Q: The target is a diacylglycerol kinase family protein from Gammaproteobacteria, possibly a single domain of it. The binder is a nanobody. Here are both sequences, each numbered sequentially along the chain as shown.
Target: MLACAALTWKYRMTTPRWRLILNGKSAGNDELRDAVGHWRGQGVQLEVRVTWEDGDAERYVAEAINHGVDVIVAAGGDGTLSAVAETLAHREEPAEALPSLALI
Starting binder: EVKLVESGGGLVQPGGSLRLSCAASGSTISIDTMGWYRQTPGKQRDLVADIDVGGTTSYGDSVKGRFTISRDNTKNTVYLQMNSLKPEDTAVYYCYGLDLRLRLYWGQGTQVTVSS

Structure prediction before any mutation:
């Protein structure tokens, strides 16, 4: 089971919403598939998005913030992980308004 | 084996409309995320729109307000309503889908040409 850090994010009282951002090359990873099945079984509302080109990860992160997503999970090679992490790091919102990040 | 089949492409005048369809066939596996990307000759491809099983949509900046993605989960079919078409929308449009086991599928594409 992929471990997510004990979640310390601010004060969500609704069904948790997570966004998984993955590079298409990471599709088919068995451990990731098992984790997704487990998260959904636990009631996580999981939105899955596939990156195709430069800029996609950044767009998906911005959308996740605007939609009130609780956790962004980034899966893939170093490029995808870096794009997601860097986008979050450069946001001007206070930390409590931003989703938590899990890298896998 | 899941196959994605696109339809609805063609030639249309600027300002016109087309509706693309993409049906997943050959499997009972539910498709999670479905969407469209397009390839213009000489340019890199761009994401047009996608929609997940919960109905949450995403649009590329160049098509927001003009294109609408929707899906019929009972038919495993995604639709792209394209309005106010411009010459720069000319491209091959590819459907893609991600199943619940994160297997990625795409079609062979359908040509859309916007020309006066």
């Amino acid at each position: 089971m992929l471990a997510c850090a004990a979640l310390t994010w601010k004060y969500r009282m609704t069904t948790p919403r997570w966004r998984l951002i993955l590079n298409g090359k990471s599709a088919g990873n068995d451990e990731l598939r098992d984790a997704v099945g487990h998260w959904r079984g636990q009631g996580v509302q999981l939105e899955v998005r596939v990156t195709w080109e430069d800029g996609d990860a950044e767009r998906y992160v911005a959308e996740a913030i605007n939609h009130g997503v609780d956790v962004i999970v980034a899966a893939g090679g170093d490029g995808t992980l870096s794009a997601v992490a860097e986008t979050l790091a450069h946001r001007e919102e206070p930390a409590e308004a931003l989703p938590s990040l899990a890298l896998i | 084996e899941v196959k994605l089949v696109e339809s609805g492409g063609g030639l249309v005048q600027p300002g016109g409309s087309l509706r693309l369809s993409c049906a997943a066939s050959g499997s009972t596996i539910s498709i999670d995320t479905m969407g469209w990307y397009r390839q213009t000759p000489g340019k890199q491809r761009d994401l047009v729109a996608d929609i997940d099983v919960g109905g949450t949509t995403s649009y590329g900046d160049s098509v927001k307000g003009r294109f609408t993605i929707s899906r019929d989960n009972t038919k495993n079919t995604v639709y792209l309503q394209m309005n106010s078409l411009k010459p720069e929308d000319t491209a091959v449009y590819y459907c893609y889908g991600l199943d619940l086991r994160l297997r990625l599928y795409w079609g062979q594409g359908t040509q859309v040409t916007v020309s006066s």
What does the binding site look like?

A: It mixes charge and grease. The target offers several arginines (Arg33, Arg40, Arg49, Arg59), some acids (Glu47, Glu53, Asp56, Glu63), a greasy group (Leu20, Leu22, Leu32, Val36, Val48, Val50), the aromatics Trp52 and Tyr60, and a loop around Gly28. All the effects discussed here come from an interface score given by a structure prediction model, and the structures are computed too; nothing is measured.

Q: Round one is D50Y/T56D/Y96S/L100H. In the starting binder, Asp50 forms a salt bridge with the target's Arg49 and a hydrogen bond with its Tyr60. Thr56 bonds to Arg49 through its backbone, Tyr96 lies against Trp52, and Leu100 only grazes Arg40. Would the binder bind better or worse after these changes?

A: Worse, according to the prediction, so the reference stays as it was. The model doesn't place the variant reliably, so new contacts can't be read. One likely factor is the lost negative charge facing Arg49, but four changes came together and none can be singled out.

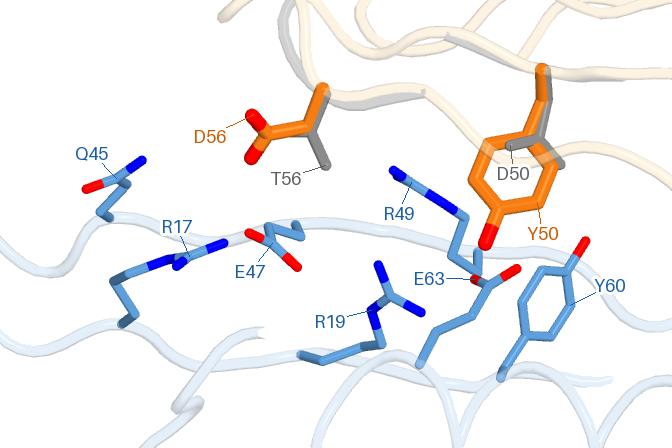
D50Y and T56D near the target's Arg49, Glu47 and Tyr60, with old side chains in gray, new ones in orange and target residues in blue; the variant is laid onto the earlier design's pose. Dashes in these pictures mark polar contacts in a single prediction; some don't hold up in repeat predictions, and the text doesn't count them.

Q: Next is L100F alone, at that spot in CDR3 grazing the target's Arg40. Positive, negative, or null for affinity?

A: Null, most likely, by the prediction; the reference keeps Leu100. Phe100 now lies against Arg40, but the binder's Leu104 loses its contact with the target's Val50. The gain and the loss may roughly cancel.

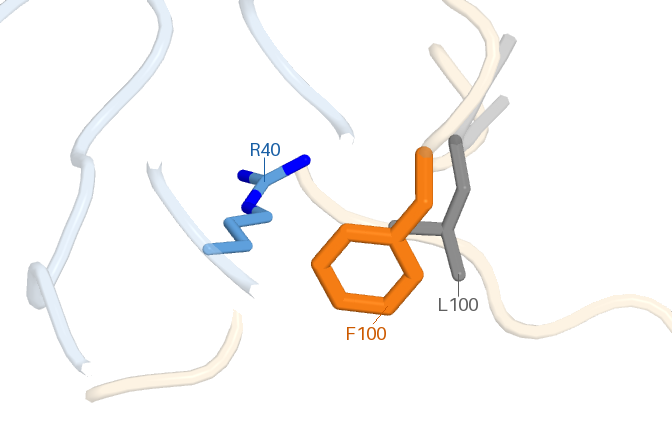
L100F beside the target's Arg40.

Q: Now D32N/L104R. Asp32, in CDR1, has a salt bridge with the target's Arg40, and Leu104, in CDR3, rests on Val50 and Trp52. Is this version a better binder than the reference?

A: No, it's predicted to be a poorer one, and neither change is kept. The new contacts can't be read with confidence. Asparagine has no charge to pair with Arg40, and arginine is a poor substitute for a greasy side chain; either could contribute, and this round can't separate them.

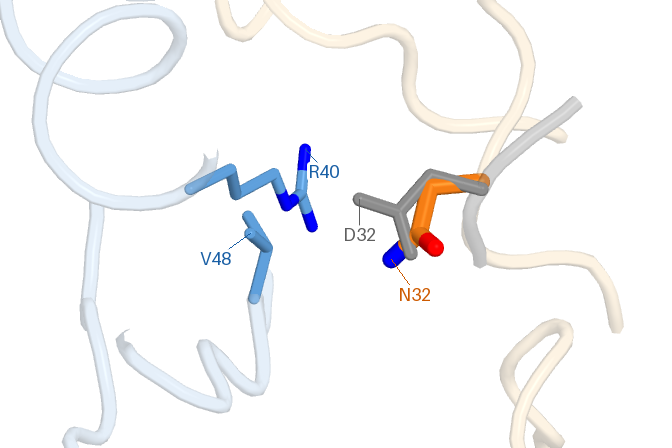
D32N near the target's Arg40 and Val48, with the variant laid onto the earlier design's pose.

Q: What's the binding outcome of S58N? Ser58, in CDR2, hydrogen-bonds to the target's Glu63.

A: A reduction, as modelled, so Ser58 stays. No contact of Asn58 is predicted reliably. Asparagine can also hydrogen-bond, so its extra size may be what suits this spot poorly.

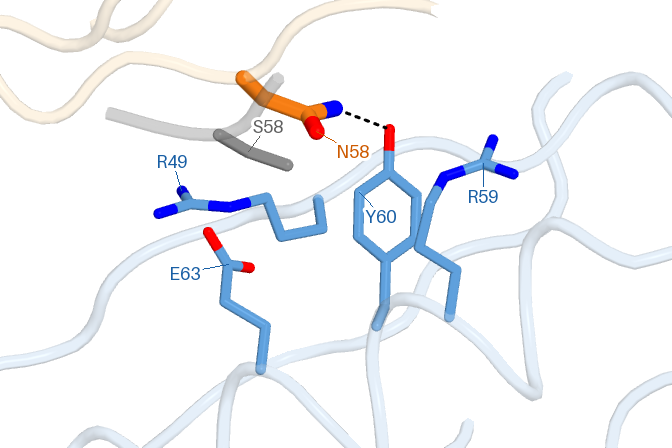
S58N near the target's Arg49, Arg59, Tyr60 and Glu63.

Q: Then D52A/R101V. Asp52 forms a salt bridge with the target's Arg49, though it also sits near the like-charged Glu47. Arg101 lies against Arg33, another like charge, while its backbone bonds to that residue. Better or worse?

A: Worse, the prediction says, and the reference is unchanged. The variant's contacts are uncertain. Alanine can't replace the charge that meets Arg49, a plausible cause, though the pair was only tested together.

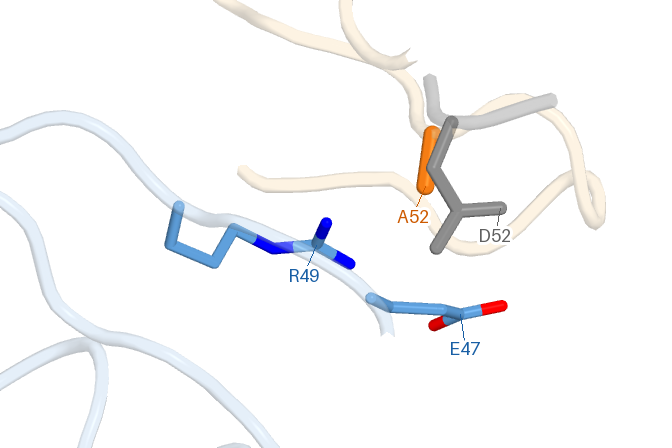
D52A near the target's Glu47 and Arg49.

Q: How would you rate D32Y/Y96N for affinity? Asp32 still pairs with the target's Arg40, and Tyr96 still lies against Trp52.

A: Negative, most likely, on the computed result; both original residues stay. Again the new contacts are unclear. The variant gives up a charge opposite Arg40 and an aromatic ring beside Trp52, and the shares can't be divided.

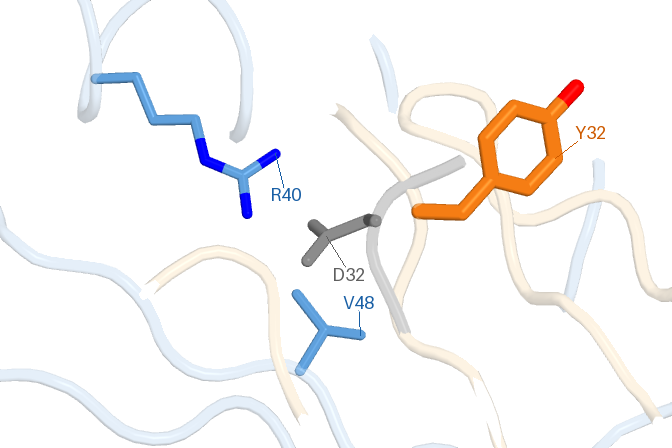
D32Y near the target's Arg40 and Val48, with the variant laid onto the earlier design's pose.

Q: The next round is D50F/T56D/Y59F/L102N. Asp50 and Thr56 have the Arg49 contacts described earlier, and Asp50 also bonds to Tyr60. Tyr59 just brushes the target's Arg59 and Glu63. Leu102 rests on Leu32 and Arg33 and shares a backbone bond with Gly28. Is this the better binder?

A: No, a poorer one is predicted, and nothing is carried forward. No new contacts can be assigned. Losing the acid at 50 and putting polar asparagine in a greasy spot are both plausible causes, but neither is isolated.

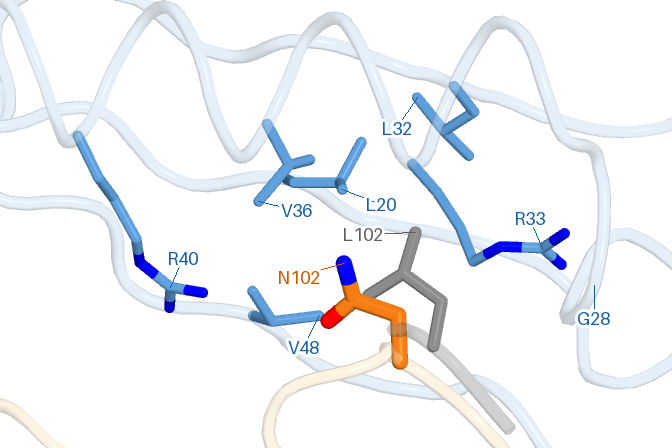
L102N near the target's Leu20, Leu32, Arg33, Val36 and Val48, with the variant laid onto the earlier design's pose.

Q: What's the outcome of L104P? Leu104 touches the target's Val50 and Trp52.

A: An improvement, and a large one by prediction; L104P joins the reference. Pro104 keeps Trp52 but loses Val50. Elsewhere, the binder's Tyr37 gains a hydrogen bond to the target's Asp56, Ser58 gains one to Arg49, and Asp52 now touches Glu47. Tyr96 loses Trp52 and Leu98 loses Val48. Proline's stiffness may hold the loop in a more favorable shape.

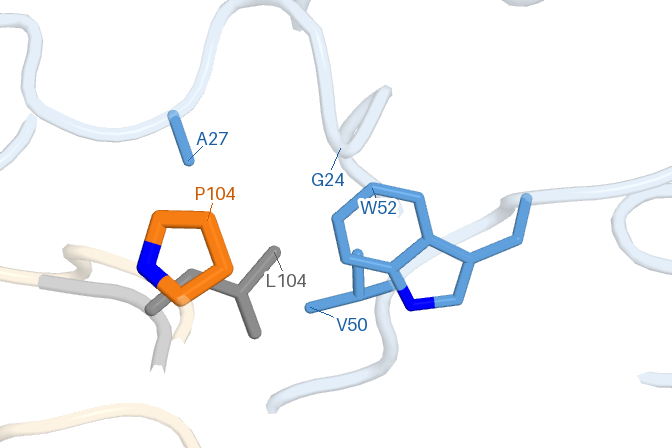
L104P near the target's Gly24, Ala27, Val50 and Trp52.

Q: On that new reference, would the binder bind better or worse after V53I/Y59H? Both residues are in CDR2. Val53 lightly touches the target's Arg40, and Tyr59 lightly touches Arg59 and Glu63.

A: Better, the model suggests, so both changes are carried forward. Ile53 and His59 make the same light contacts as before, so the contacts don't explain the gain or say which change matters.

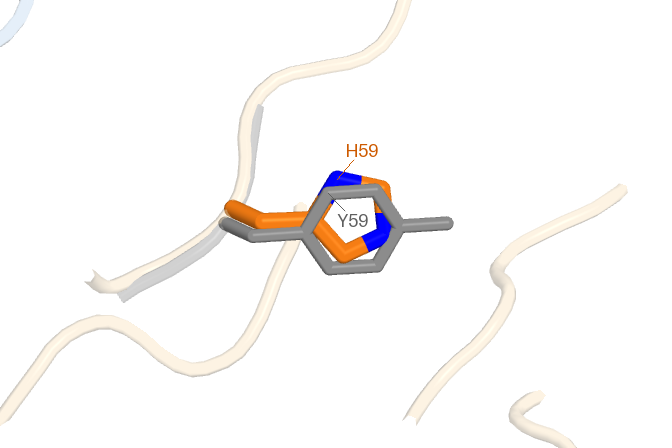
Y59H, with no target residue close enough to be drawn.

Q: Rate L98M. Leu98, in CDR3, now rests on the target's Val50.

A: Negative, most likely, as computed; the reference keeps Leu98. Yet Met98 holds on to Val50 and adds Leu22, Tyr96 regains Trp52, and Leu102 reaches Leu22. The one listed loss is Ser58's contact with Tyr60. The contacts don't account for this result.

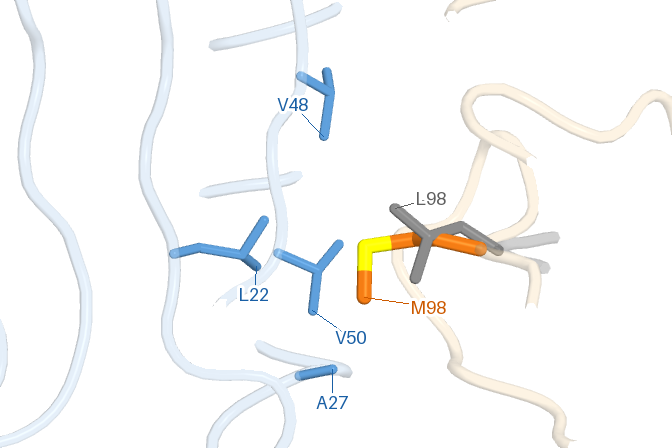
L98M near the target's Leu22, Ala27, Val48 and Val50.

Q: Is the T56R/T57N/S58T/Y96K version better than the reference? Thr56 touches the target's Glu47 and bonds to Arg49 through its backbone. Thr57 makes slight contacts with Arg49, Glu63 and His67. Ser58 bonds to Arg49 and Glu63 and rests on Tyr60, while Tyr96 lightly meets Trp52 and Tyr60.

A: No, it's expected to be poorer, and the reference holds. The binder shifts on the target. Lys96 bonds to the backbone of Val50, but Arg56 and Thr58 keep only light contacts and Asn57 has none that lasts. Asp32 loses Val48, Thr33 its bond to Val48's backbone, and Tyr37 loses Trp52. New salt bridges from Asp46 to Arg59 and from Asp52 to Arg40 apparently don't compensate. No single change can be blamed.

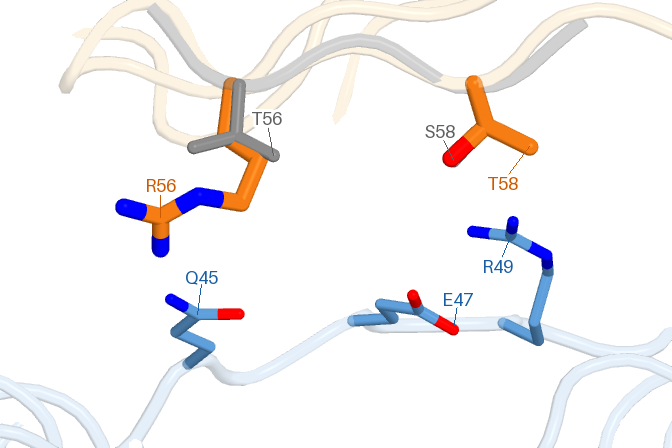
T56R and S58T near the target's Gln45, Glu47 and Arg49, with the old binder laid onto the new pose.

Q: What does R101D do? Arg101 lies against the target's Arg33, like charge to like.

A: No meaningful shift is predicted, so Arg101 remains. Asp101 does form a salt bridge with Arg33, replacing a clash of like charges, so a gain might have been expected. The contacts don't explain why none appears.

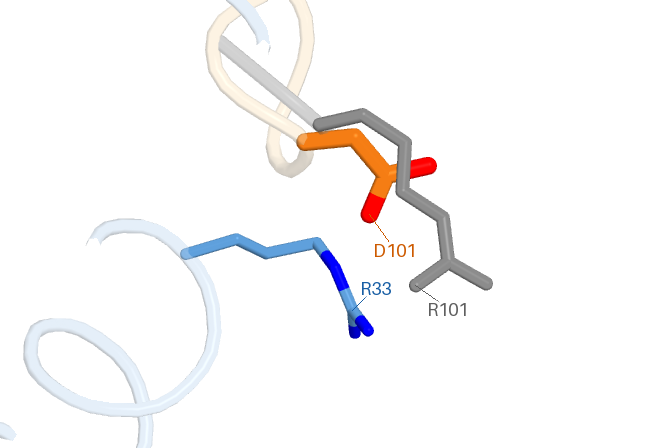
R101D beside the target's Arg33.

Q: Now T33I/L98M/L102F/R103Y. Thr33's side chain bonds to the backbone of the target's Val48. Leu98 rests on Val50, Leu102 on Leu32, and Arg103 just reaches Gly28. Better or worse?

A: Better, by the prediction, and all four become part of the reference. Phe102 spreads over Leu20, Leu22, Leu32, Arg33, Val36 and Val48, and shares a backbone bond with Gly28. Ile33 covers Val48 and Arg49, Met98 reaches Leu22, Gly24 and Val50, and Tyr103 lies against Ala27 and Gly28. Tyr96 regains Trp52, Arg101 gains a backbone bond with Asn29, and Ser58 loses Tyr60. More greasy contact probably helps, but the credit belongs to the set. L98M alone was predicted to be worse earlier, so its value seems to depend on its neighbors.

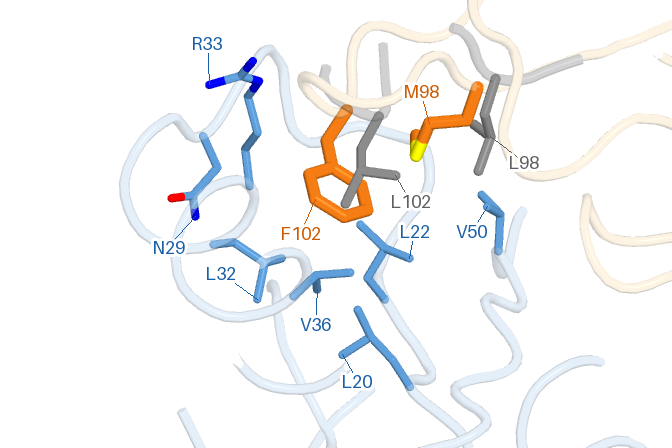
L102F and L98M near the target's Leu20, Leu22, Leu32, Val36 and Val50.

Q: How do you rate Y96E, with Tyr96 lying against the target's Trp52?

A: Negative, most likely, and by a wide margin in the prediction; Tyr96 stays. Glu96 hydrogen-bonds to Trp52, but the ring-to-ring contact is gone, and Asp52 no longer touches Glu47. Losing the aromatic side chain is the likely problem.

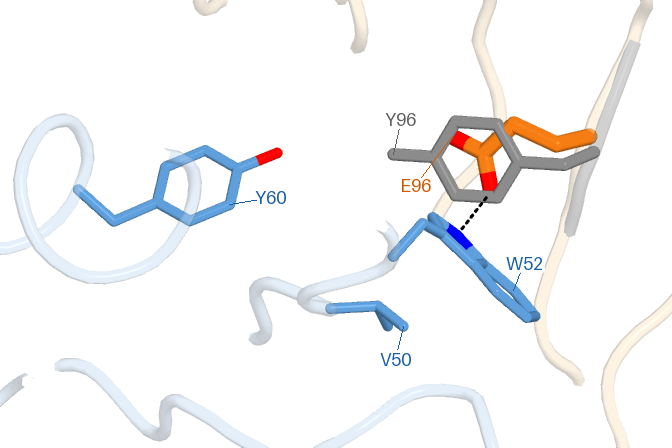
Y96E near the target's Val50, Trp52 and Tyr60.

Q: Is the T57H version a better binder? Thr57 only skims the target's Arg49 and Glu63.

A: No, a far poorer one is predicted, and Thr57 is kept. His57 still skims Glu63 but not Arg49, and Asp52 loses its contact with Glu47. Such small differences don't explain so large a drop.

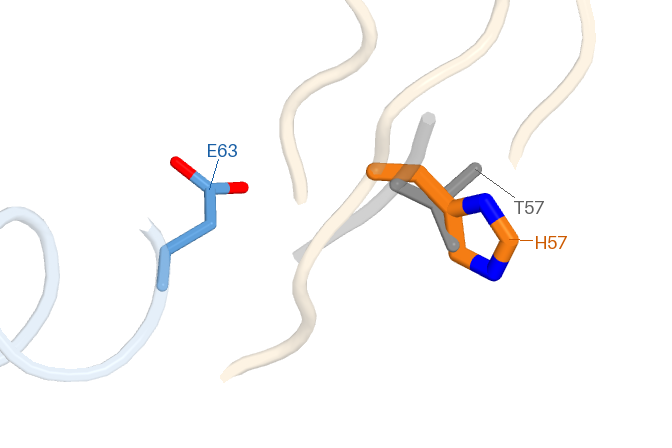
T57H near the target's Glu63, with the old binder laid onto the new pose.

Q: What's the outcome of D32N by itself? Asp32 pairs with the target's Arg40 and also touches Val48.

A: A reduction, as predicted, so Asp32 stays. Asn32 still hydrogen-bonds to Arg40, but the salt bridge is gone. The binder also shifts: Tyr37 swaps Trp52 and Asp56 for Val50, Gln44 bonds to Asp56, and Ile33 loses Arg49. A neutral side chain probably holds Arg40 less well.

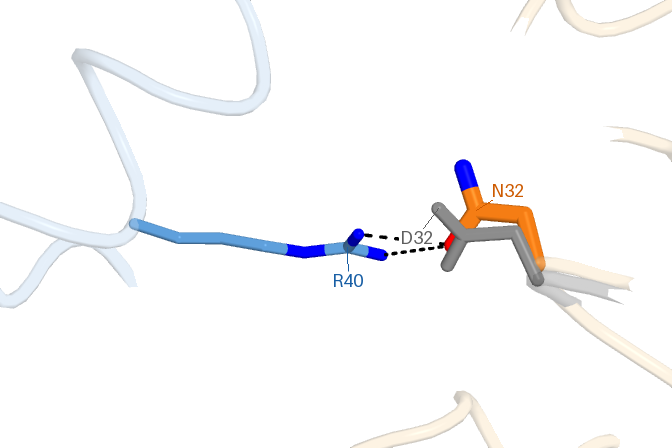
D32N beside the target's Arg40, with the old binder laid onto the new pose.

Q: And D32P/D52A/T56S/Y96V? Asp32 and Asp52 have salt bridges with the target's Arg40 and Arg49, Thr56 touches Glu47 and bonds to Arg49 through its backbone, and Tyr96 lies against Trp52. Better or worse?

A: Much worse, the model indicates, and none is adopted. The binder shifts, and all four new residues lack steady target contacts. Ile33 also loses Arg49, and Tyr37 loses Trp52 and Asp56. Removing two acids and an aromatic ring fits the drop, though the shares are unknown.

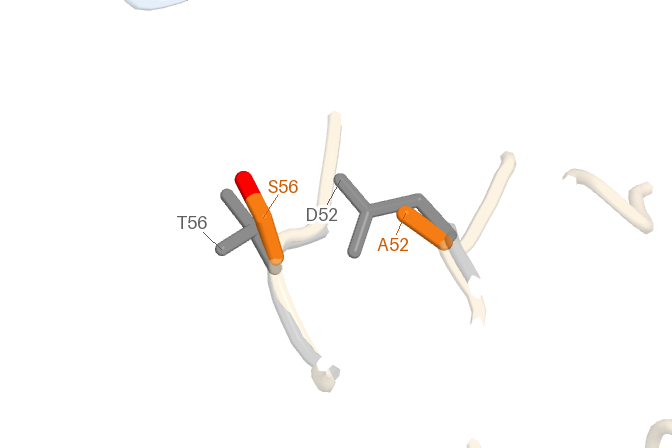
T56S and D52A, with the old binder laid onto the new pose and no target residue close enough to be drawn.

Q: Which design is best overall, then?

A: The reference carrying T33I/V53I/Y59H/L98M/L102F/R103Y/L104P, predicted to be far better than the start.
Final binder: EVKLVESGGGLVQPGGSLRLSCAASGSTISIDIMGWYRQTPGKQRDLVADIDIGGTTSHGDSVKGRFTISRDNTKNTVYLQMNSLKPEDTAVYYCYGMDLRFYPYWGQGTQVTVSS

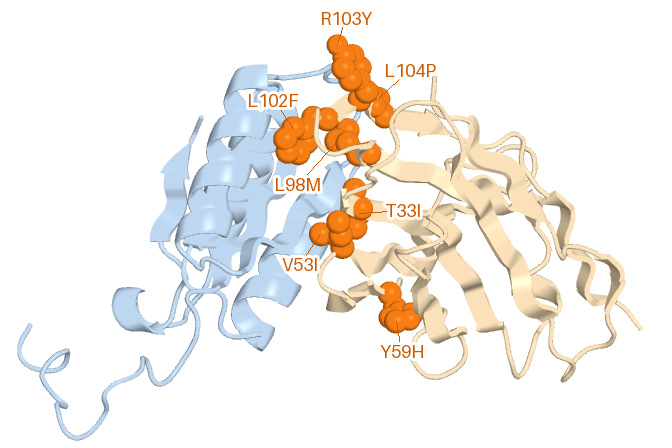
The whole final complex, with the target in pale blue, the binder in pale orange and the side chains that differ from the start as orange spheres.

Q: So what does this target want from a binder?

A: The predictions favor acids facing its arginines. Asp32 opposite Arg40 has the clearest support, since even asparagine alone is predicted to be worse. Asp50 and Asp52 opposite Arg49 look worth keeping too, but they were only changed alongside other residues.

They also favor an aromatic side chain at 96, against Trp52. Glutamate alone does badly there in the model, and serine, asparagine, lysine and valine all appear in losing sets. Proline at 104 has strong predicted support of its own.

For the greasy patch, the favored set is Ile33, Met98, Phe102 and Tyr103, best treated as a unit because methionine at 98 showed no predicted benefit by itself. In CDR2, the predictions favor keeping Ser58 and Thr57: asparagine at 58 and histidine at 57 each come out worse alone. Ile53 and His59 are favored as a pair, for reasons the contacts don't show.

Positions 100 and 101 may be tolerant, given that L100F and R101D alone changed little in the predictions, though other swaps there appeared in losing sets. Above all, the predictions advise against neutralizing Asp32 or removing the ring at 96, and they warn that an added contact doesn't always mean a better predicted binder.